The antibody Fv in this study covered a loop-rich surface of the addiction module toxin RelE from the Parcubacteria group. That surface included a short helix and the loop after it, part of a strand, and a second loop bearing two lysines.

Target sequence: MWEVVVLPHFKKVLKPLAKKHRDLLLTVLFELKNFDKNRAIKITEDVYKIRISPSSLPKGKSGGYRLYVLVMEIRKRLAPITIYYKSEKENLTLPELKDHLAIIMLELKDHKV

Starting heavy and light variable domains: VH: EVQLQESGAELVRPGTSVKMSCKAAGYTFTDYTMGWVKQRPGHGLEWIGDIYPGNGETNYNEKFKGKATLTADTSSSTAYMQLSSLTSEDSALYYCARARNDNHDFFEYWGQGTLVTVSA VL: DIVMTQSPASLSASVGETVTITCRASENIYYELTWYQQKQGKSPQLLVYNADNLDEGVPSRFSGSGSGTQFSLKINSLQPEDFGSYYCQHTKDDVSTFGTGTKLEIK

Folding the sequences together gives this model.
């Protein structure tokens, strides 16, 4: 069972998107609770991507949100890194991901275990 | 148990159309992308396109736009592919294949293939 | 479009040898690389996904590796049932392309 750690950076990224789709936060938390590394798209050794479709949005390849998750296997912890709306952004580049991840890693050092 | 049963072999004339089927069983048909793949001797595997039966969304390989049309009938759990304006280059084995899950588009389950032979 | 090129196009090897098949992507596909095995007269079967994850039931003598644009499938201690064709596939950005294929013949 995964422990989900929602850090300040992710909350900041999520806030404007949750205004667009009010069920987004609950959908993200549900998907992370049921996270399976083998069902997710591998981006790096520790970072995975999943598709997030709030009930108000159509499923499929072209719609919804993309969530990037840091997987801490030893401690069985997940930290969402960033999220974006697919129709507004085609891709997250590796430099962009690294910037988000760097902030998340700093916040994790300050997080009480 | 996931099963994909494709329709039988087709012997057809150039310039006609053919429609083949892929009946799915053992899973929720509307929850998984169904892909179609062409195989000719010496040409390996070619991705034609896919369909998400839950909303009918299709994606096509540019090479097959105008050639292939993908549809799905949710009441019968059956995906269809129609090939138009057939030529000898359309003679091939055609697979339907189901994506592994709702994040991954690679194929976990494959039908047995429908052989299409286009002959004058 | 992302072009997937496999090497070699064909190879022959003896039972017990170790072989490596490569797949090159024309663009960075991260780890979104899948390997399939197709035995003569059969449908393709999933071997490896996410570049290095073995599908359930695949023998441990198979291993996938690589990321970005360069990927490999290694078969240790080749067995008679391993002959056939091998294909890589990318699934980046909601589209897909199969590699050119590698035919593995057992001597």
């Amino acid at each position: 069972m995964w422990e989900v750690v929602v850090l300040p950076h992710f909350k900041k990224v999520l806030k404007p998107l949750a205004k667009k789709h009010r069920d987004l936060l609950l959908t993200v938390l549900f998907e992370l609770k049921n996270f399976d590394k083998n069902r997710a798209i591998k981006i790096t050794e520790d970072v995975y991507k999943i598709r997030i479709s709030p009930s108000s949005l159509p499923k499929g390849k072209s719609g919804g949100y993309r969530l990037y998750v840091l997987v801490m296997e030893i401690r069985k912890r997940l930290a969402p890194i960033t999220i974006y709306y697919k129709s507004e952004k085609e891709n997250l580049t590796l430099p962009e991901l690294k910037d988000h991840l760097a902030i998340i890693m700093l916040e994790l050092k300050d997080h009480k275990v | 148990e996931v099963q994909l049963q494709e329709s039988g072999a087709e012997l057809v004339r150039p310039g006609t159309s053919v429609k083949m089927s892929c009946k799915a069983a053992g899973y929720t048909f509307t929850d998984y992308t169904m892909g179609w793949v062409k195989q000719r001797p010496g040409h390996g595997l070619e991705w034609i396109g896919d369909i998400y039966p839950g909303n009918g969304e299709t994606n096509y390989n540019e090479k097959f736009k105008g050639k292939a049309t993908l549809t799905a009938d949710t009441s019968s759990s059956t995906a269809y592919m129609q090939l138009s304006s057939l030529t000898s280059e359309d003679s091939a084995l055609y697979y339907c294949a189901r994506a592994r899950n709702d994040n991954h588009d690679f194929f976990e389950y494959w039908g047995q293939g429908t052989l299409v032979t286009v002959s004058a | 479009d992302i072009v997937m090129t496999q090497s070699p196009a064909s190879l022959s090897a003896s039972v017990g040898e170790t072989v490596t098949i490569t797949c090159r992507a024309s663009e960075n596909i991260y780890y979104e690389l899948t390997w399939y095995q197709q035995k003569q007269g059969k449908s393709p079967q999933l071997l490896v996904y996410n570049a290095d994850n073995l599908d359930e039931g695949v023998p441990s003598r198979f291993s996938g590796s690589g990321s970005g644009t360069q990927f490999s499938l290694k078969i240790n201690s080749l067995q008679p049932e391993d002959f056939g064709s091998y294909y890589c596939q990318h699934t980046k950005d909601d589209v897909s392309t199969f590699g050119t294929g590698t035919k593995l013949e057992i001597k």

Residues are numbered sequentially along each chain, without an antibody numbering scheme. The heavy chain lay over target Arg39 to Ile41, Arg51 and Lys59 to Ser62, while the light chain met much of Asn38 to Glu45 and reached Lys61, Lys86 and Leu94. All structures and changes in binding were computed, not measured. Each round mutated the best design so far, called the template.

## Round 1: heavy Asp105

Heavy aspartate 105, a CDR-H3 residue that formed salt bridges with target Arg51 and Lys61, was mutated to asparagine. In the modelled complex this was an affinity-neutral change, and the starting design remained the template. Asn105 still rested against Lys61 but lost both bridges, suggesting that this charge was dispensable, perhaps because other acidic binder residues served the same partners.

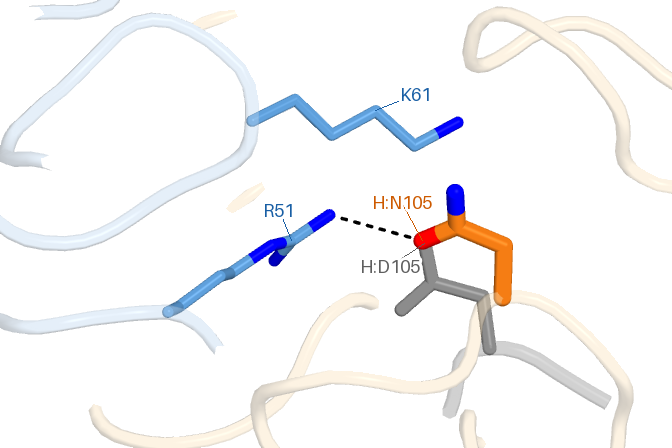
Heavy aspartate 105 (gray) to asparagine (orange), with target Arg51 and Lys61 in blue. These views use one predicted model apiece and draw its polar contacts as dashes; only those that persist from model to model count as bonds in the text.

## Round 2: heavy His104

Heavy histidine 104 was mutated to tryptophan. The histidine lay against target Arg39, Ala40 and Ile41 and hydrogen-bonded to the Ala40 backbone. With this mutation made, binding was predicted to be far poorer, and the template was kept. The variant could not be placed reliably on the target, possibly because the double ring was too bulky for the site.

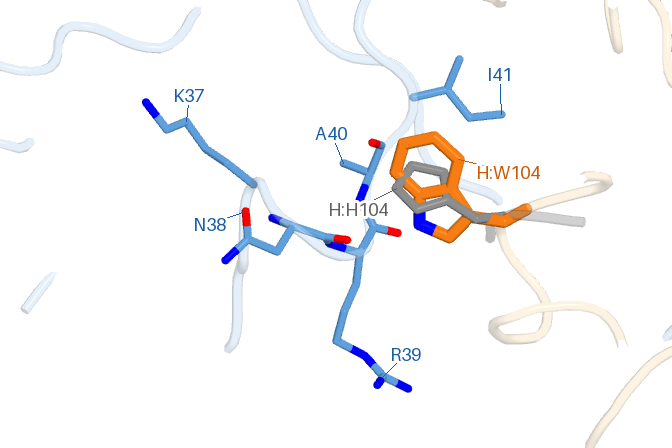
Heavy histidine 104 to tryptophan, beside target Arg39, Ala40 and Ile41.

## Round 3: heavy Tyr52 and light Tyr31

This round combined heavy tyrosine 52 to glutamate with light tyrosine 31 to tryptophan. Tyr52, in CDR-H2, covered target Lys59 and Gly60, while Tyr31, in CDR-L1, lay along target Lys42 to Thr44 and hydrogen-bonded to Glu45. Through these mutations the predicted affinity fell sharply, and neither was retained. No dependable structure emerged, and either mutation or both could have been responsible.

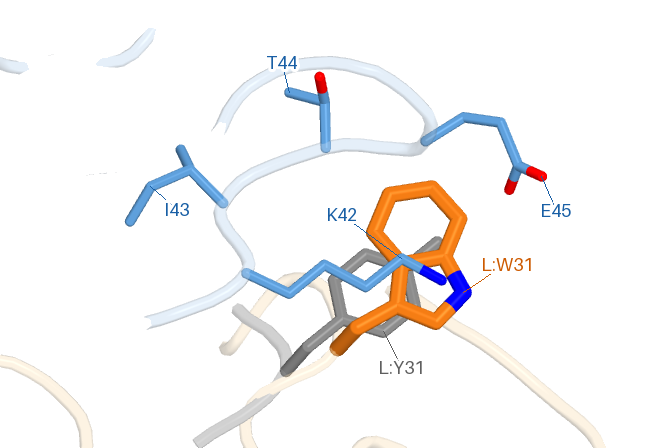
Light tyrosine 31 to tryptophan, beside target Lys42 to Glu45.

## Round 4: heavy Arg100 and light Tyr30

Heavy arginine 100 to glutamine was paired with light tyrosine 30 to phenylalanine. The arginine only grazed target Asn38, whereas the tyrosine leaned on target Ile43 and Leu94. With both mutations, the Fv was expected to bind more avidly, and it became the template.

Gln100 and Phe30 made the same contacts as their predecessors, leaving the gain unexplained. Removing a positive charge near a basic surface may have helped, but neither mutation was tested alone.

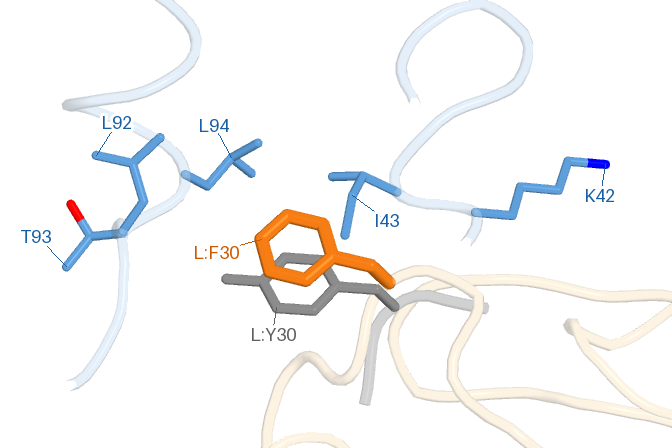
Light tyrosine 30 to phenylalanine, near target Ile43 and Leu94.

## Round 5: heavy Asn103 and light Phe30

The mutations were heavy asparagine 103 to aspartate and light phenylalanine 30 to asparagine. Asn103 hydrogen-bonded to the backbone of target Arg39 and Arg51 and touched Ile50, while Phe30 contacted target Ile43 and Leu94. The prediction was that the pair greatly weakened binding, so it was dropped. No trustworthy pose was found. Aspartate lacks the amide's hydrogen-bond donor, a plausible cause, though this round alone could not separate the two mutations.

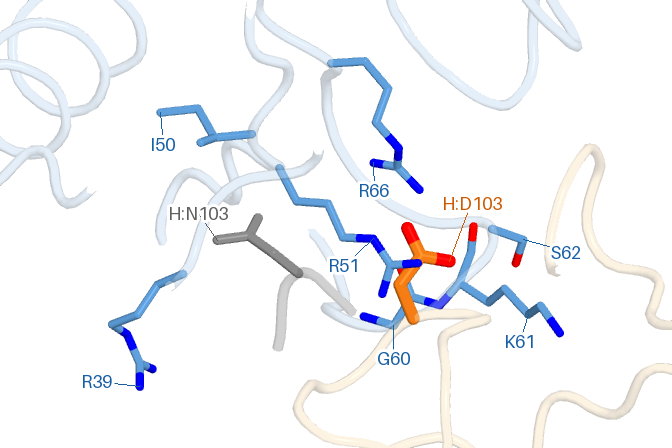
Heavy asparagine 103 to aspartate, overlaid on the template's pose near target Arg39, Ile50 and Arg51.

## Round 6: heavy Asn101

Heavy asparagine 101, which sat against target Arg39, was mutated to tryptophan. Introduced into the template, the mutation gave a severely compromised computed affinity and was discarded. The binding geometry became uncertain. As at heavy position 104, CDR-H3 may have had no room for so large a ring.

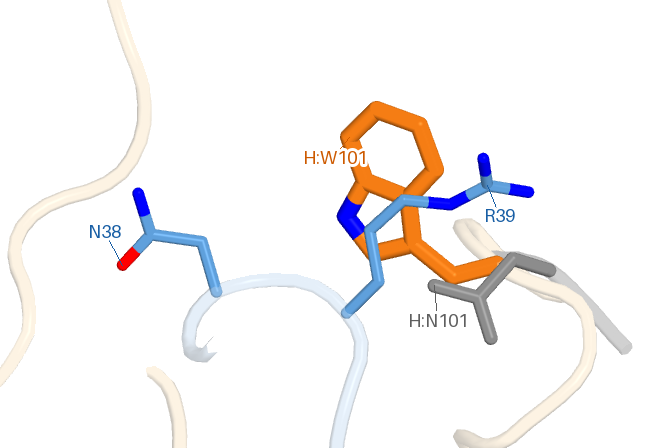
Heavy asparagine 101 to tryptophan, beside target Asn38 and Arg39.

## Round 7: light Tyr31

Light tyrosine 31 was mutated to leucine, replacing the ring that lay along target Lys42 to Thr44 and the hydroxyl that could bond to Glu45. This was predicted to be a strongly affinity-reducing change, and the tyrosine stayed. No convincing complex was obtained. Leucine offers neither a flat face nor a polar tip, so hydrophobicity alone was apparently insufficient.

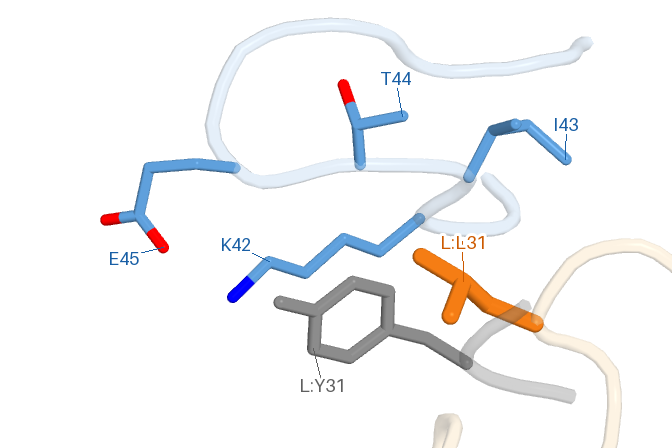
Light tyrosine 31 to leucine, beside target Lys42 to Glu45.

## Round 8: heavy Asn103 and light Phe30

Heavy asparagine 103 to tyrosine was combined with light phenylalanine 30 to tyrosine. The asparagine held the backbone of target Arg39 and Arg51, and the phenylalanine met target Ile43 and Leu94. Once both were replaced, binding was expected to be much poorer, and the template stood. The pose was unresolved. Because the starting design had accommodated light Tyr30, suspicion fell mainly on the loss of the compact amide at heavy position 103.

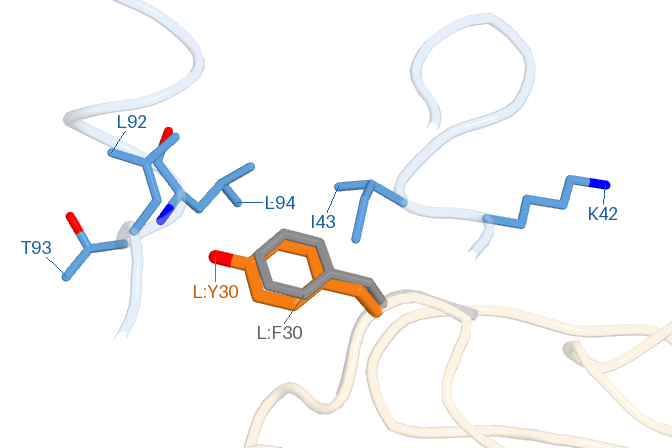
Light phenylalanine 30 to tyrosine, overlaid on the template's pose near target Ile43 and Leu94.

## Round 9: light Phe30

Light phenylalanine 30, the neighbour of target Ile43 and Leu94, was mutated to glutamate. Through this change the modelled affinity held steady, and the template kept Phe30. Glu30 retained only the Leu94 contact, while light Tyr31 gained packing against target Glu45. An aromatic ring therefore seemed unnecessary at position 30.

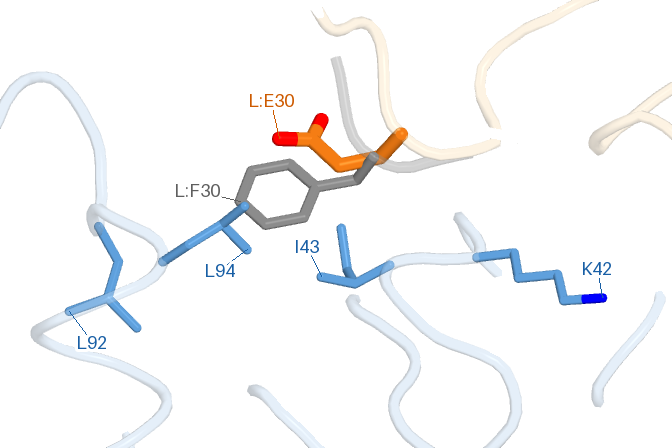
Light phenylalanine 30 to glutamate, near target Ile43 and Leu94.

## Round 10: light Asp94

Light aspartate 94, in CDR-L3, was mutated to glutamine. In the template it formed a salt bridge with target Lys86 and lay against Lys61, to which its backbone also hydrogen-bonded. With glutamine, the Fv was predicted to bind far less avidly, and the mutation was set aside. The new contacts could not be established, but a short acidic side chain probably suited these lysines better than a longer neutral one.

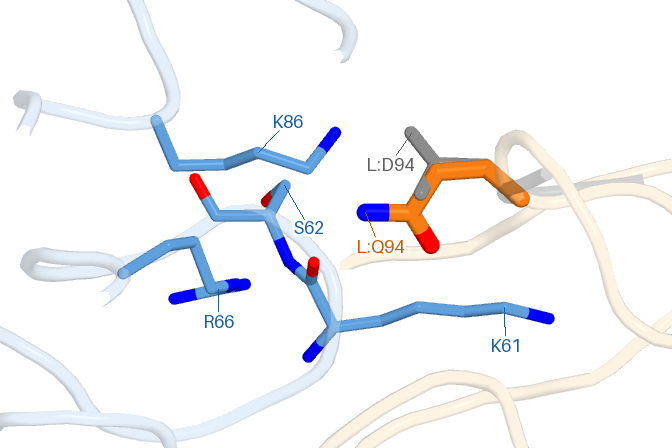
Light aspartate 94 to glutamine, overlaid on the template's pose near target Lys61 and Lys86.

## Round 11: light Glu32

Light glutamate 32, which rested on target Ile41, was mutated to valine. The calculation indicated that this greatly weakened binding, so the glutamate was kept. There was no reliable pose, and the single original contact did not explain so large a loss. Glutamate may have complemented the target's positive charge, or the branched valine may have distorted CDR-L1.

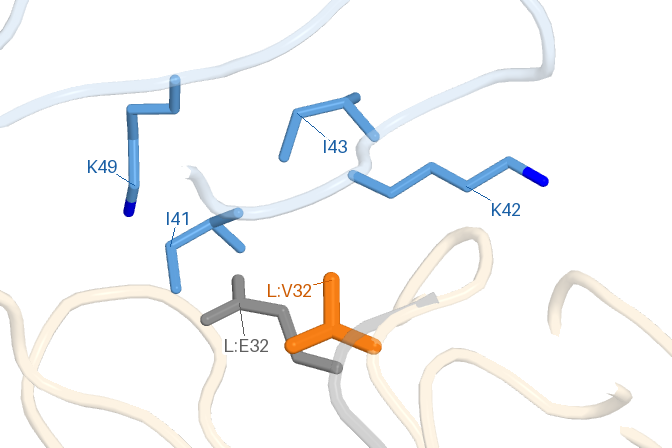
Light glutamate 32 to valine, near target Ile41 and Lys49.

## Round 12: light Tyr31

Light tyrosine 31, with its contacts from target Lys42 to Glu45, was mutated to glutamate. Placed in the template, it gave a compromised predicted affinity and was not carried forward. Glu31 still lay along Lys42 to Thr44 and gained a salt bridge with Lys42, but the hydrogen bond to Glu45 gave way to a close approach of two negative charges. That repulsion and the missing ring probably outweighed the new bridge.

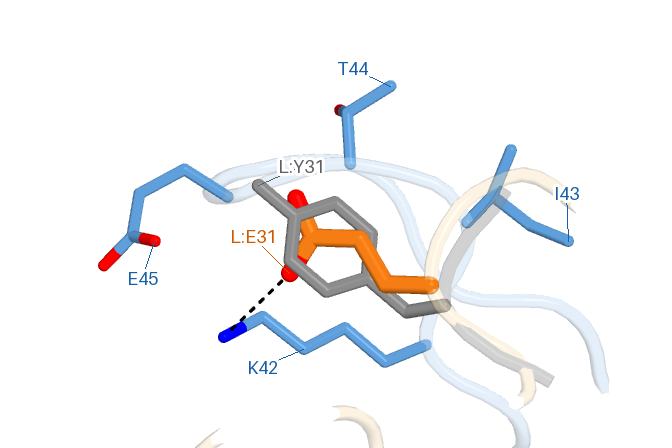
Light tyrosine 31 to glutamate, beside target Lys42 to Glu45.

## Round 13: heavy His104

Heavy histidine 104, which covered target Arg39 to Ile41 and bonded to the Ala40 backbone, was mutated to threonine. For the computed complex this was an affinity-neutral change, leaving the template as it was. Thr104 merely brushed target Arg39, Ile41 and Arg51. However, heavy Asn101 gained a hydrogen bond to the Arg39 backbone and light Tyr31 settled against target Glu45, which may have compensated. The site seemed to tolerate shrinking better than enlargement.

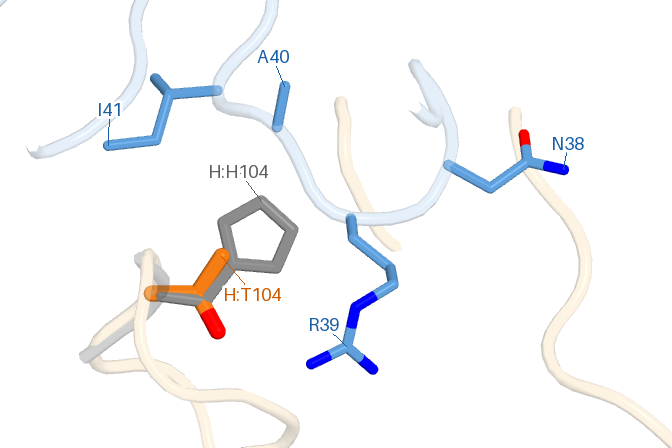
Heavy histidine 104 to threonine, beside target Arg39, Ala40 and Ile41.

## Round 14: heavy Tyr52

Heavy tyrosine 52, lying over target Lys59 and Gly60, was mutated to arginine. With that replacement, binding was predicted to be far poorer, and Tyr52 remained. The variant had no well-defined placement. Glycine leaves the backbone open to a flat ring, and arginine probably sacrificed that fit while bringing positive charge toward the loop's lysines.

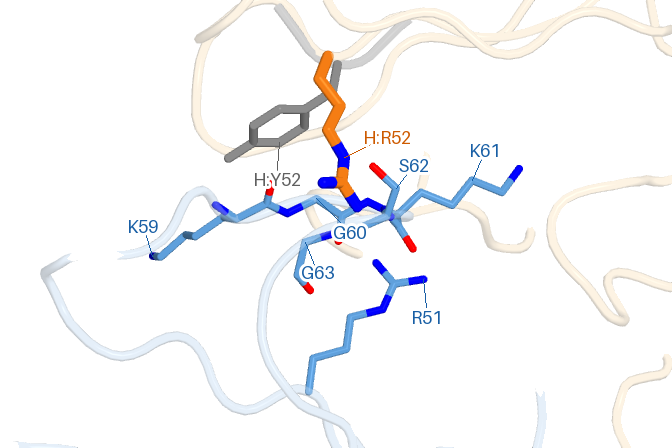
Heavy tyrosine 52 to arginine, overlaid on the template's pose near target Lys59, Gly60 and Lys61.

## Round 15: light Phe30

Light phenylalanine 30, in contact with target Ile43 and Leu94, was mutated to asparagine, this time alone. Through this mutation the predicted affinity rose, and the variant became the template.

Asn30 touched only Ile43, and light Tyr31 gained packing against target Glu45. A small neutral neighbour may have let the tyrosine sit better, but the same packing appeared without benefit in rounds 9 and 13, so it was an incomplete explanation. The result also pointed to heavy asparagine 103 to aspartate as the damaging mutation in round 5.

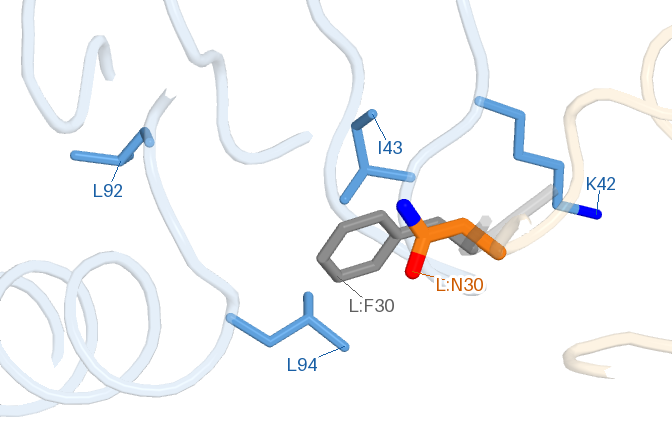
Light phenylalanine 30 to asparagine, near target Ile43 and Leu94.

## Round 16: light Tyr31

Light tyrosine 31, now lying along target Lys42 to Glu45 and still hydrogen-bonded to Glu45, was mutated to lysine. The prediction was that this weakened binding drastically, and the template was unchanged. No credible pose resulted. Lysine might have paired with Glu45, but losing the ring and placing a positive charge near Lys42 probably cost more.

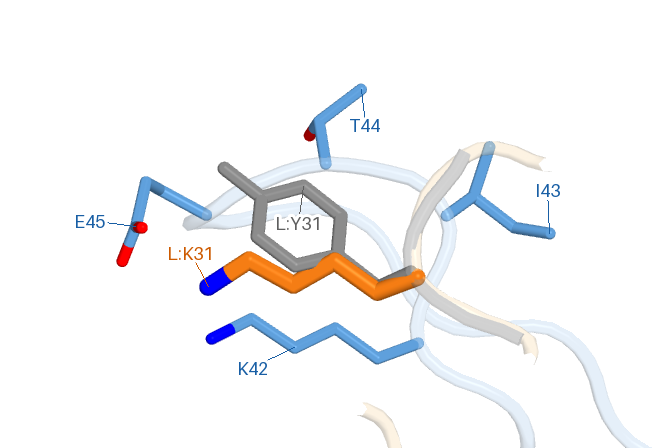
Light tyrosine 31 to lysine, overlaid on the template's pose beside target Lys42 to Glu45.

## The resulting design

The best design came from round 15 and differed from the start by heavy arginine 100 to glutamine and light tyrosine 30 to asparagine. It was predicted to bind far better than the starting Fv, with a confidently modelled interface.

Final sequences: VH: EVQLQESGAELVRPGTSVKMSCKAAGYTFTDYTMGWVKQRPGHGLEWIGDIYPGNGETNYNEKFKGKATLTADTSSSTAYMQLSSLTSEDSALYYCARAQNDNHDFFEYWGQGTLVTVSA VL: DIVMTQSPASLSASVGETVTITCRASENINYELTWYQQKQGKSPQLLVYNADNLDEGVPSRFSGSGSGTQFSLKINSLQPEDFGSYYCQHTKDDVSTFGTGTKLEIK

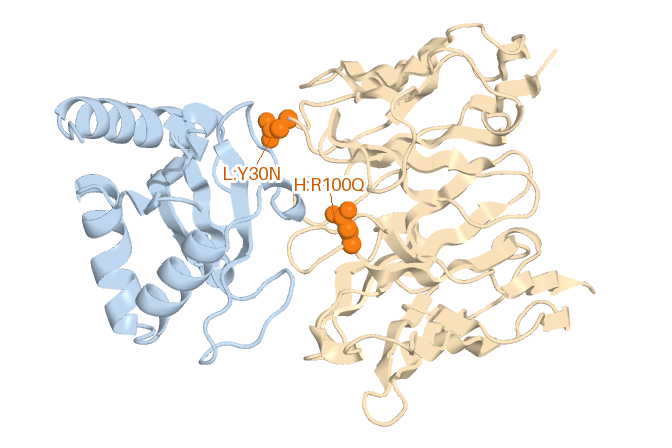
The whole final complex, with the target pale blue, the binder pale orange, and heavy Gln100 and light Asn30 as orange spheres.

## What the target wanted

The predictions favored an acidic binder for this basic surface, with tyrosines laid on its loops and a small amide bonding to its backbone. The interface appeared to rest on light Tyr31 along target Lys42 to Glu45, heavy Tyr52 over target Lys59 and Gly60, and heavy Asn103 between target Arg39 and Arg51. Light Asp94 and Glu32 were also best kept, whereas heavy Asp105 could lose its charge and heavy His104 could shrink to threonine.

The predicted gains came from more lightly engaged positions, favoring asparagine at light 30 and, less certainly, glutamine at heavy 100. The predictions argued against tryptophan at heavy 101 or 104, against exchanging either key tyrosine for a charged residue, and against aliphatic replacements at light 31 or 32.